# Designing a minibinder for fungal non-histone chromosomal protein 6

Target sequence: MPKAATKSKSGKGAKGGRKKDPNAPKRGLSAYMFFANEQRDNVREENPGISFGQVGKILGERWKALTDKQRAPYEAKAAADKKRYEDEKQAYNAQADGDDDSSS

Starting binder sequence: MKERIERRLERALRRAIRNGWSFERFMEEIERIEREIEREVPEEEKEETMEFFEFQVDEAMDEFFAAEERRRRAQ

In silico complex, binder last:
């Protein structure tokens, strides 16, 4: 079935089909989202047949139960992804601000 | 329907943050929304719609935990 990963779906027209620039950078993932993506399959294997909301509940409970040390790798991934987003956003804005005019 | 899901989850998140809901209370609202969507969605759209719902819940969860951390650090 269409996974969230078939976002192509989405990216373009699904978001209300407006002027969202398809070249605009996407927000970086948070530490929680890295954790949830990593653990979702495990939760489903341990709890066959539960609803999507119940998967989220278990993931959130596990996230809250982590120690600071256990969260650190996810925080590192999130920081790296935030930097990527910021770099892409800066490049995107420079292009939109007519940066070409100054270099040309 | 997808826009309705986004709005319902955003509203639930805003209320949770404003009222300081516990995680359990927040998840009760998420599960209530899920049941309503499952009843309203045509069977042929259900799988895609619920996958979209799952993605939106992940985003809402992220913001819920960020708000909890801000409150904790302000203590």
């Amino acid at each position: 079935m269409p996974k969230a990963a078939t976002k192509s779906k989405s990216g373009k027209g699904a978001k209300g089909g407006r002027k969202k620039d398809p070249n605009a950078p996407k927000r970086g993932l948070s530490a929680y989202m890295f954790f949830a993506n990593e653990q979702r399959d495990n939760v489903r294997e341990e709890n066959p047949g539960i609803s999507f909301g119940q998967v989220g509940k278990i993931l959130g409970e596990r996230w809250k139960a982590l120690t600071d040390k256990q969260r650190a790798p996810y925080e590192a991934k999130a920081a790296a992804d935030k930097k990527r987003y910021e770099d892409e956003k800066q490049a995107y804005n420079a292009q939109a601000d007519g940066d070409d005019d100054s270099s040309s | 329907m997808k826009e309705r899901i986004e709005r319902r989850l955003e509203r639930a998140l805003r209320r949770a943050i404003r009222n300081g809901w516990s995680f359990e209370r927040f998840m009760e609202e998420i599960e209530r929304i899920e049941r309503e969507i499952e009843r309203e969605v045509p069977e042929e759209e259900k799988e895609e719609t619920m996958e979209f719902f799952e993605f939106q819940v992940d985003e809402a969860m992220d913001e819920f935990f960020a708000a909890e951390e801000r409150r904790r650090r302000a203590q």

All structures and binding outcomes here come from computation, not from experiment.

Trial 1. What do Glu3Tyr and Glu34Asp do to the starting binder? Glu3, in helix 1, has no lasting target contact, while Glu34, in helix 2, hydrogen-bonds to target Ser51 and the backbone of Phe52 and Gly53.

Prediction: The pair is predicted to weaken binding. Tyr3 makes no contact, and Asp34 only grazes target Ser51 and Gly53, probably because it is one carbon too short to keep the hydrogen bonds.

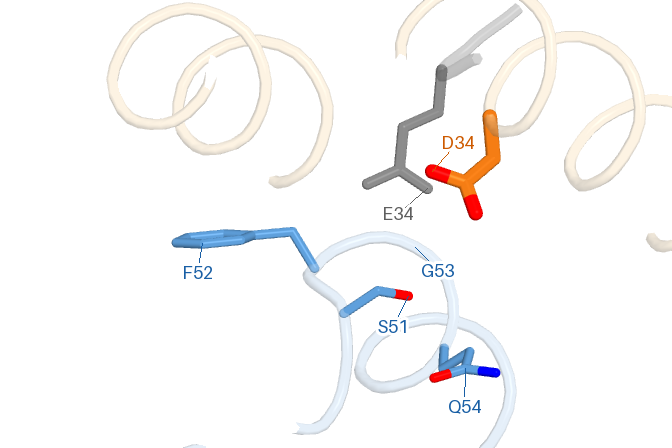
Glu34Asp near target Ser51, Phe52 and Gly53, with the old side chain gray, the new one orange and target residues blue. Dashes in these pictures mark polar contacts in a single prediction; the text counts only contacts that most of the models share.

Trial 2. How does the binder respond to Glu31His, Glu47Arg and Phe65Asn? Glu31, in helix 2, brushes target Gln54 and Lys57. In helix 3, Glu47 makes no steady contact, and Phe65 rests against target Tyr32, Gly60, Trp63 and Lys64.

Prediction: Predicted affinity decreases sharply, and no reliable binding arrangement emerges. Swapping a well-packed ring for a small polar amide is a plausible cause, though the replacements cannot be separated.

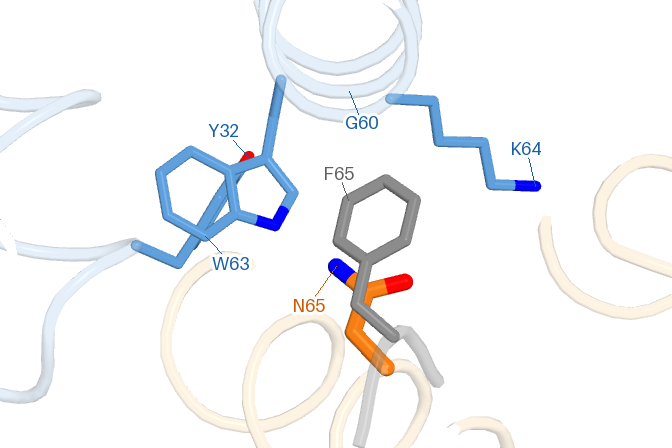
Phe65Asn with target Tyr32, Gly60, Trp63 and Lys64.

Trial 3. What follows from Glu31Asp and Asp62Ser? Glu31 lies at the edge of the interface, and Asp62, in helix 3, hydrogen-bonds to target Ser30.

Prediction: The pair is predicted to be neutral, so the starting design remains the current lead. Asp31 loses touch with the target, but Ser62 keeps the hydrogen bond and meets target Tyr32 and Met33, while binder Glu59 also reaches Met33. A hydroxyl seems sufficient at position 62.

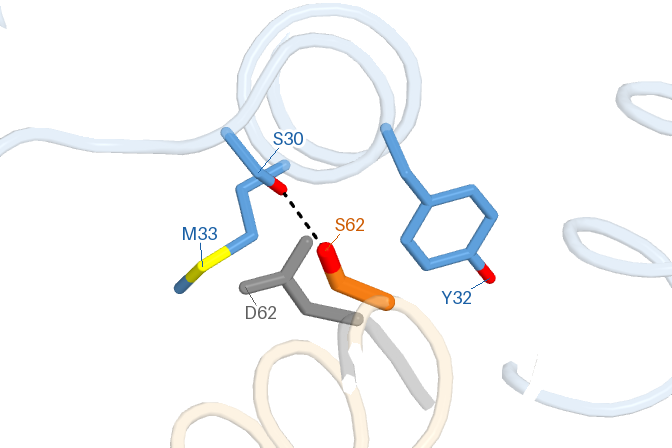
Asp62Ser beside target Ser30, Tyr32 and Met33.

Trial 4. What is the effect of Glu34Gln with Glu54Tyr? Glu34 binds the target's Ser51 to Gly53 stretch. Glu54, in helix 3, lies against target Phe52 and forms salt bridges with Arg40 and Arg44.

Prediction: This variant is expected to be a much weaker binder, and its placement is uncertain. Both negative charges are gone, which probably costs the salt bridges and weakens the hydrogen bonds.

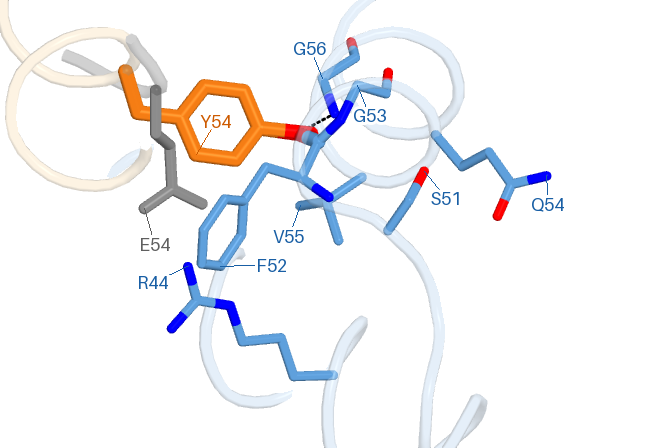
Glu54Tyr near target Arg44, Phe52 and Val55.

Trial 5. How do Glu3Val and Asp58Ser fare? Glu3 is outside the interface, whereas Asp58, in helix 3, forms a salt bridge with target Arg40.

Prediction: The replacements are expected to reduce affinity. Val3 stays clear of the target, and Ser58 touches target Met33. Despite new contacts elsewhere, binder Phe23 leaves target Lys57. Serine probably offers too little surface to make up for the lost salt bridge.

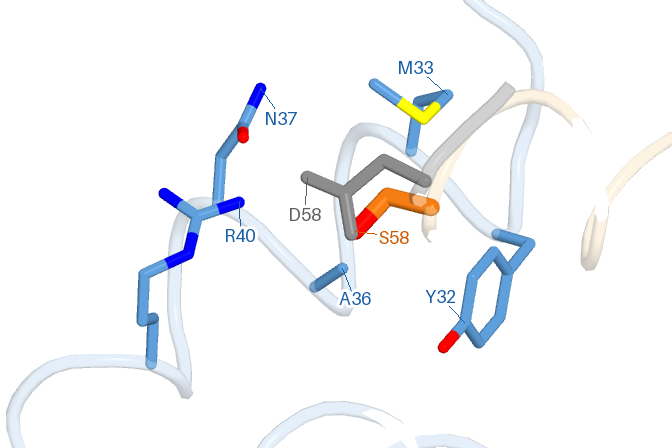
Asp58Ser near target Tyr32, Met33 and Arg40.

Trial 6. What happens with Glu31Asn, Glu51Arg and Asp58His? Glu31 skims the target, Glu51 in helix 3 has no steady partner, and Asp58 pairs with target Arg40.

Prediction: The set is predicted to be strongly deleterious. Asn31 grazes target Gly53, Arg51 finds no partner, and His58 meets target Met33 and Ala36 without the salt bridge. Binder Glu34 also loses its bond to target Ser51. Removing three acids and adding an arginine may suit this basic surface poorly.

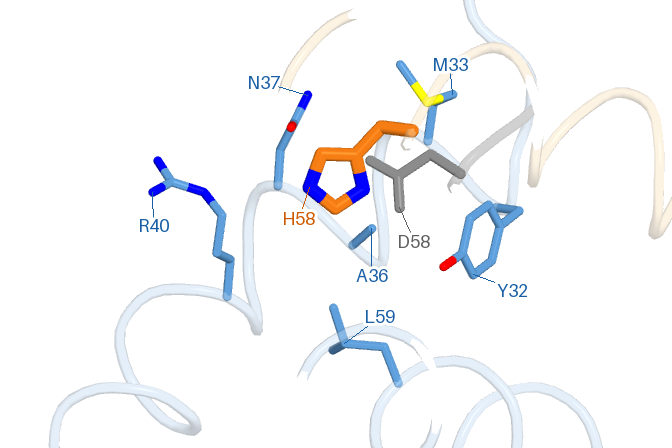
Asp58His near target Met33, Ala36 and Arg40.

Trial 7. Where do Phe23Trp and Glu34Lys take the binder? Phe23, in helix 2, lies across target Lys57, Gly60, Glu61 and Lys64, and Glu34 hydrogen-bonds to the target's Ser51 region.

Prediction: Predicted affinity decreases. Trp23 keeps the same partners, but Lys34 merely rests on target Phe52. The binder shifts, and its Glu54 loses the salt bridge to target Arg40. Lysine cannot accept hydrogen bonds as glutamate does, which may explain the decline.

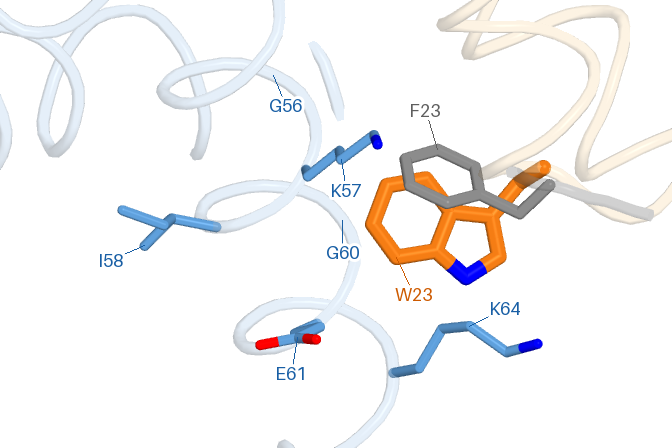
Phe23Trp with target Lys57, Gly60, Glu61 and Lys64, the old binder overlaid on the new pose.

Trial 8. What comes of Glu3His and Glu48Ala? Neither Glu3 nor Glu48, in helix 3, has a lasting target contact.

Prediction: Predicted affinity is essentially unchanged. The new side chains also stay off the target, which probably explains the tolerance.

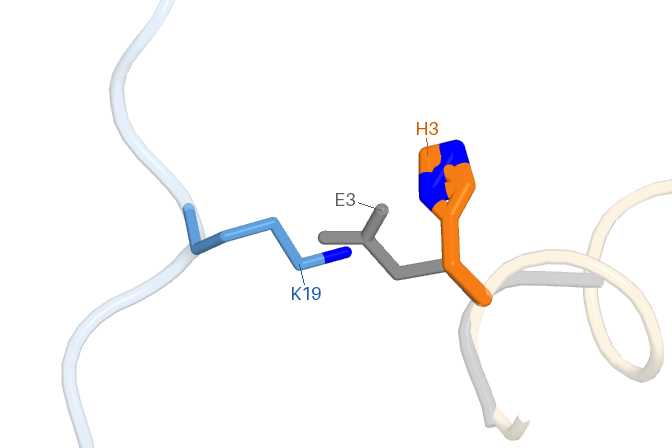
Glu3His and target Lys19, the old binder overlaid on the new pose.

Trial 9. How do Glu34Lys, Asp58Asn and Met61Gln combine? Glu34 supplies hydrogen bonds, Asp58 pairs with target Arg40, and Met61, in helix 3, sits against target Tyr32 and Gly56.

Prediction: They are predicted to weaken binding greatly, leaving no dependable model of the complex. The likely reason is that two acidic contacts and a nonpolar one are disturbed together.

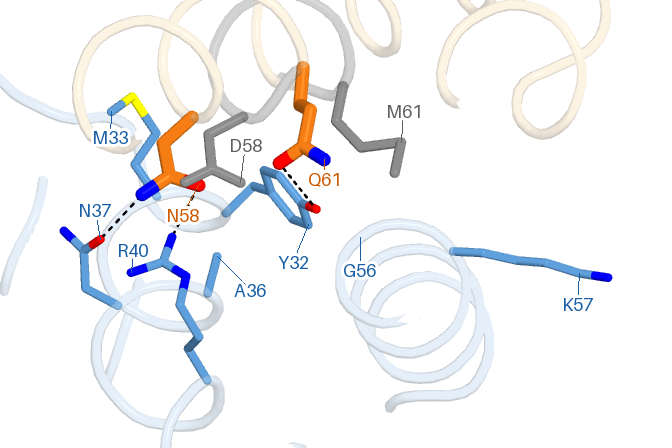
Asp58Asn and Met61Gln near target Tyr32, Arg40 and Gly56.

Trial 10. What do Phe23Tyr, Glu51Ile and Phe65Tyr bring? Both phenylalanines lie against the target helix carrying Gly60 and Lys64, while Glu51 has no steady contact.

Prediction: The trio is expected to reduce affinity severely, and the binder cannot be placed with confidence. The added hydroxyls may crowd the ring sites or be buried without partners, but no contacts are available to confirm this.

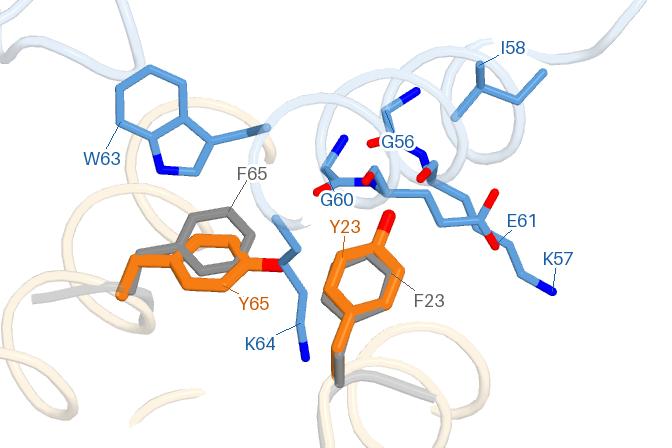
Phe23Tyr and Phe65Tyr near target Gly60, Trp63 and Lys64, the variant overlaid on the earlier design's pose.

Trial 11. What results from Glu3Ala, Glu31Tyr and Asp58Ile? Glu3 makes no contact, Glu31 brushes target Gln54 and Lys57, and Asp58 pairs with target Arg40.

Prediction: The combination is predicted to be neutral, and the starting design is still the current lead. Ala3 stays free, Tyr31 meets target Gly53 and Gln54, and Ile58 nestles among target Tyr32, Met33, Arg40 and Leu59. The binder shifts, and its Phe23 leaves target Lys64. Nonpolar packing at 58 may offset the lost salt bridge.

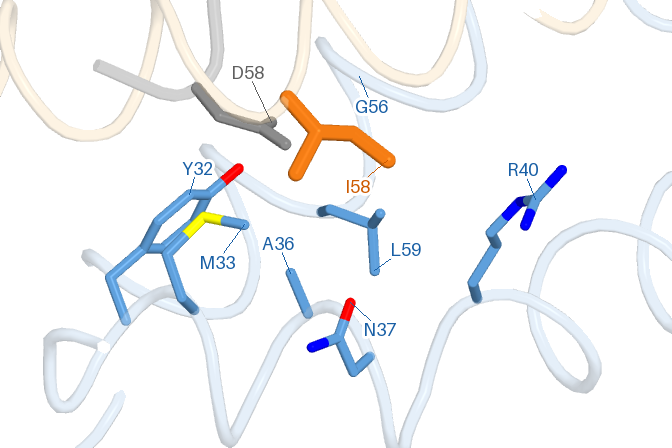
Asp58Ile among target Tyr32, Met33, Arg40 and Leu59.

Trial 12. What about Met50Gly, Asp58Ile and Met61Leu, all in helix 3? Met50 touches target Phe52, Asp58 pairs with target Arg40, and Met61 covers target Tyr32 and Gly56.

Prediction: Predicted affinity increases greatly, and this design becomes the current lead. Gly50 hardly reaches target Phe52, Ile58 contacts target Tyr32, Met33 and Leu59, and Leu61 keeps methionine's partners. Binder Glu31 gains a salt bridge to target Lys57, while binder Glu51 and Phe53 meet target Phe52 and Gly53, respectively. Two branched side chains may fit the nonpolar patch well, with glycine making room, but no single replacement can take the credit.

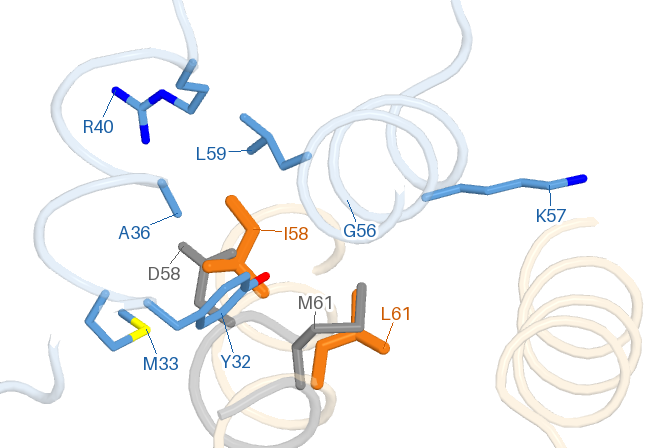
Asp58Ile and Met61Leu near target Tyr32, Met33, Gly56 and Leu59.

Trial 13. How does the current lead take Glu24Asp, Glu54Asp and Glu63Phe? Glu24, in helix 2, grazes target Lys64, and Glu63, in helix 3, has no partner. Glu54 bridges target Arg40 and Arg44 and touches Phe52 and Val55.

Prediction: The result is expected to be a far weaker binder. Asp24 and Phe63 make no steady contact, and Asp54 keeps only target Val55. Binder Glu34 loses its bonds to target Ser51 and Gly53. Aspartate at 54 appears too short to reach the arginines.

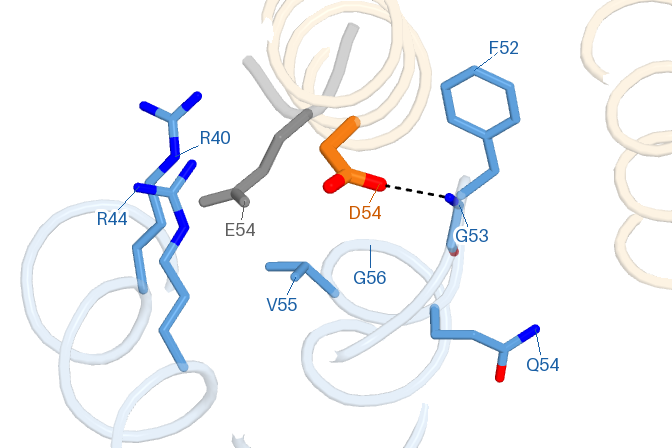
Glu54Asp near target Arg40, Arg44, Phe52 and Val55.

Trial 14. What do Glu54Asp, Leu61Met and Phe65Ile change? Glu54 pairs with both target arginines, Leu61 touches target Tyr32 and Gly56, and Phe65 spans target Tyr32, Gly60, Trp63 and Lys64.

Prediction: They are predicted to be highly deleterious. Asp54 again forms neither salt bridge, Met61 loses target Gly56, and Ile65 retains only target Tyr32 and Trp63. Binder Glu34 loses the same two bonds. Shorter reach and thinner packing probably both contribute.

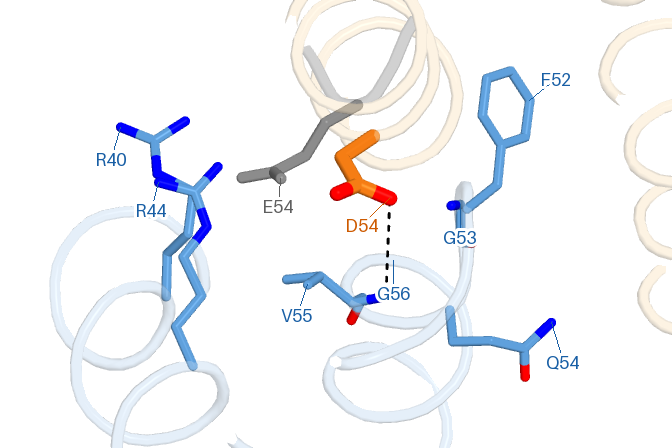
Glu54Asp with target Arg40, Arg44, Gly53 and Val55.

Trial 15. How do Glu24Asp, Gly50Asp and Leu61Phe compare with the current lead? Glu24 and Gly50 just brush target Lys64 and Phe52, respectively, and Leu61 sits on target Tyr32 and Gly56.

Prediction: The set is predicted to weaken binding. Asp24 loses contact, while Asp50 gains a salt bridge to target Arg44, packing against Phe52 and a bond to the Gly53 backbone. Phe61 trades target Gly56 for Gly60, and binder Glu34 loses its bonds to target Ser51 and Gly53. Larger residues at 50 and 61 may disturb the fit more than their new contacts repay.

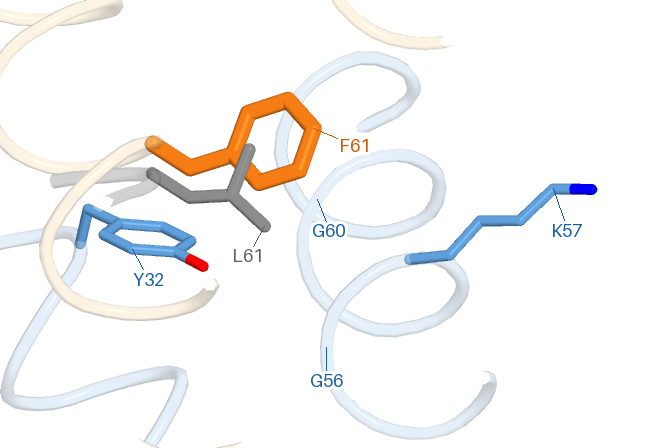
Leu61Phe near target Tyr32, Gly56 and Gly60.

Trial 16. What is the outcome of Glu51Leu and Phe55Asp, both in helix 3? Glu51 lies against target Phe52, and Phe55 against target Arg40.

Prediction: The pair is expected to enhance affinity, and it becomes the current lead. Leu51 keeps the contact with target Phe52, and Asp55 forms a salt bridge with target Arg40. Each probably suits its partner better, nonpolar against aromatic and acid against base, though neither is tested alone.

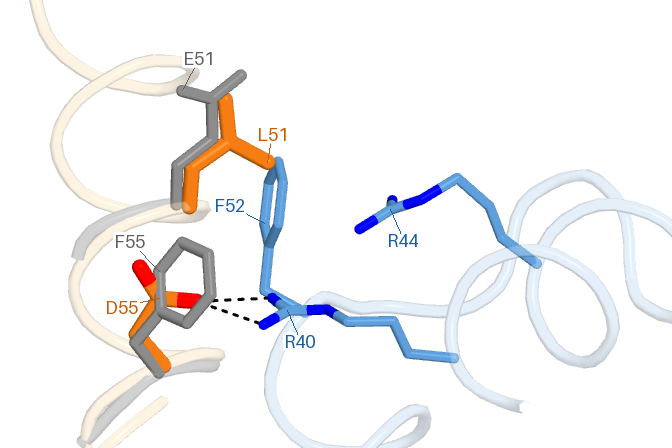
Glu51Leu and Phe55Asp with target Arg40, Arg44 and Phe52.

The best design overall carries Met50Gly, Glu51Leu, Phe55Asp, Asp58Ile and Met61Leu. Its interface is modelled with confidence, and it is expected to be a much stronger binder than the starting design.

Final binder sequence: MKERIERRLERALRRAIRNGWSFERFMEEIERIEREIEREVPEEEKEETGLFFEDQVIEALDEFFAAEERRRRAQ

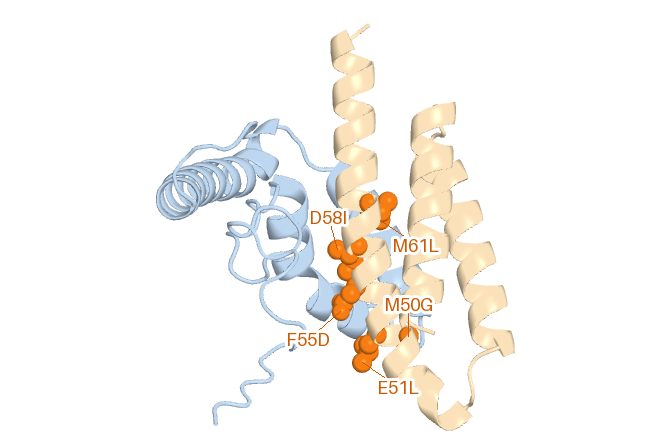
The whole final complex, with the target pale blue, the binder pale orange and side chains that differ from the start as orange spheres.

For this target, the predictions favor a nonpolar center bordered by well-placed acids. Binder Ile58 and Leu61, with a small Gly50 farther along the helix, suit the surface around target Tyr32, Met33, Gly56 and Leu59. Phenylalanines at binder positions 23 and 65 cover the helix around target Gly60 and Lys64, and binder Leu51 meets target Phe52.

Among polar contacts, the predictions favor full-length glutamates at binder position 34, for target Ser51 and the adjoining backbone, and at 54, for target Arg40 and Arg44. Binder Asp55 adds a partner for Arg40, Glu31 pairs with target Lys57, and position 62 accepts aspartate or serine for target Ser30. Since replacements always come in groups, the cautions are inferences: avoid shortening or neutralizing Glu34 and Glu54, putting lysine at 34, replacing Phe65, or giving position 58 an uncharged polar side chain.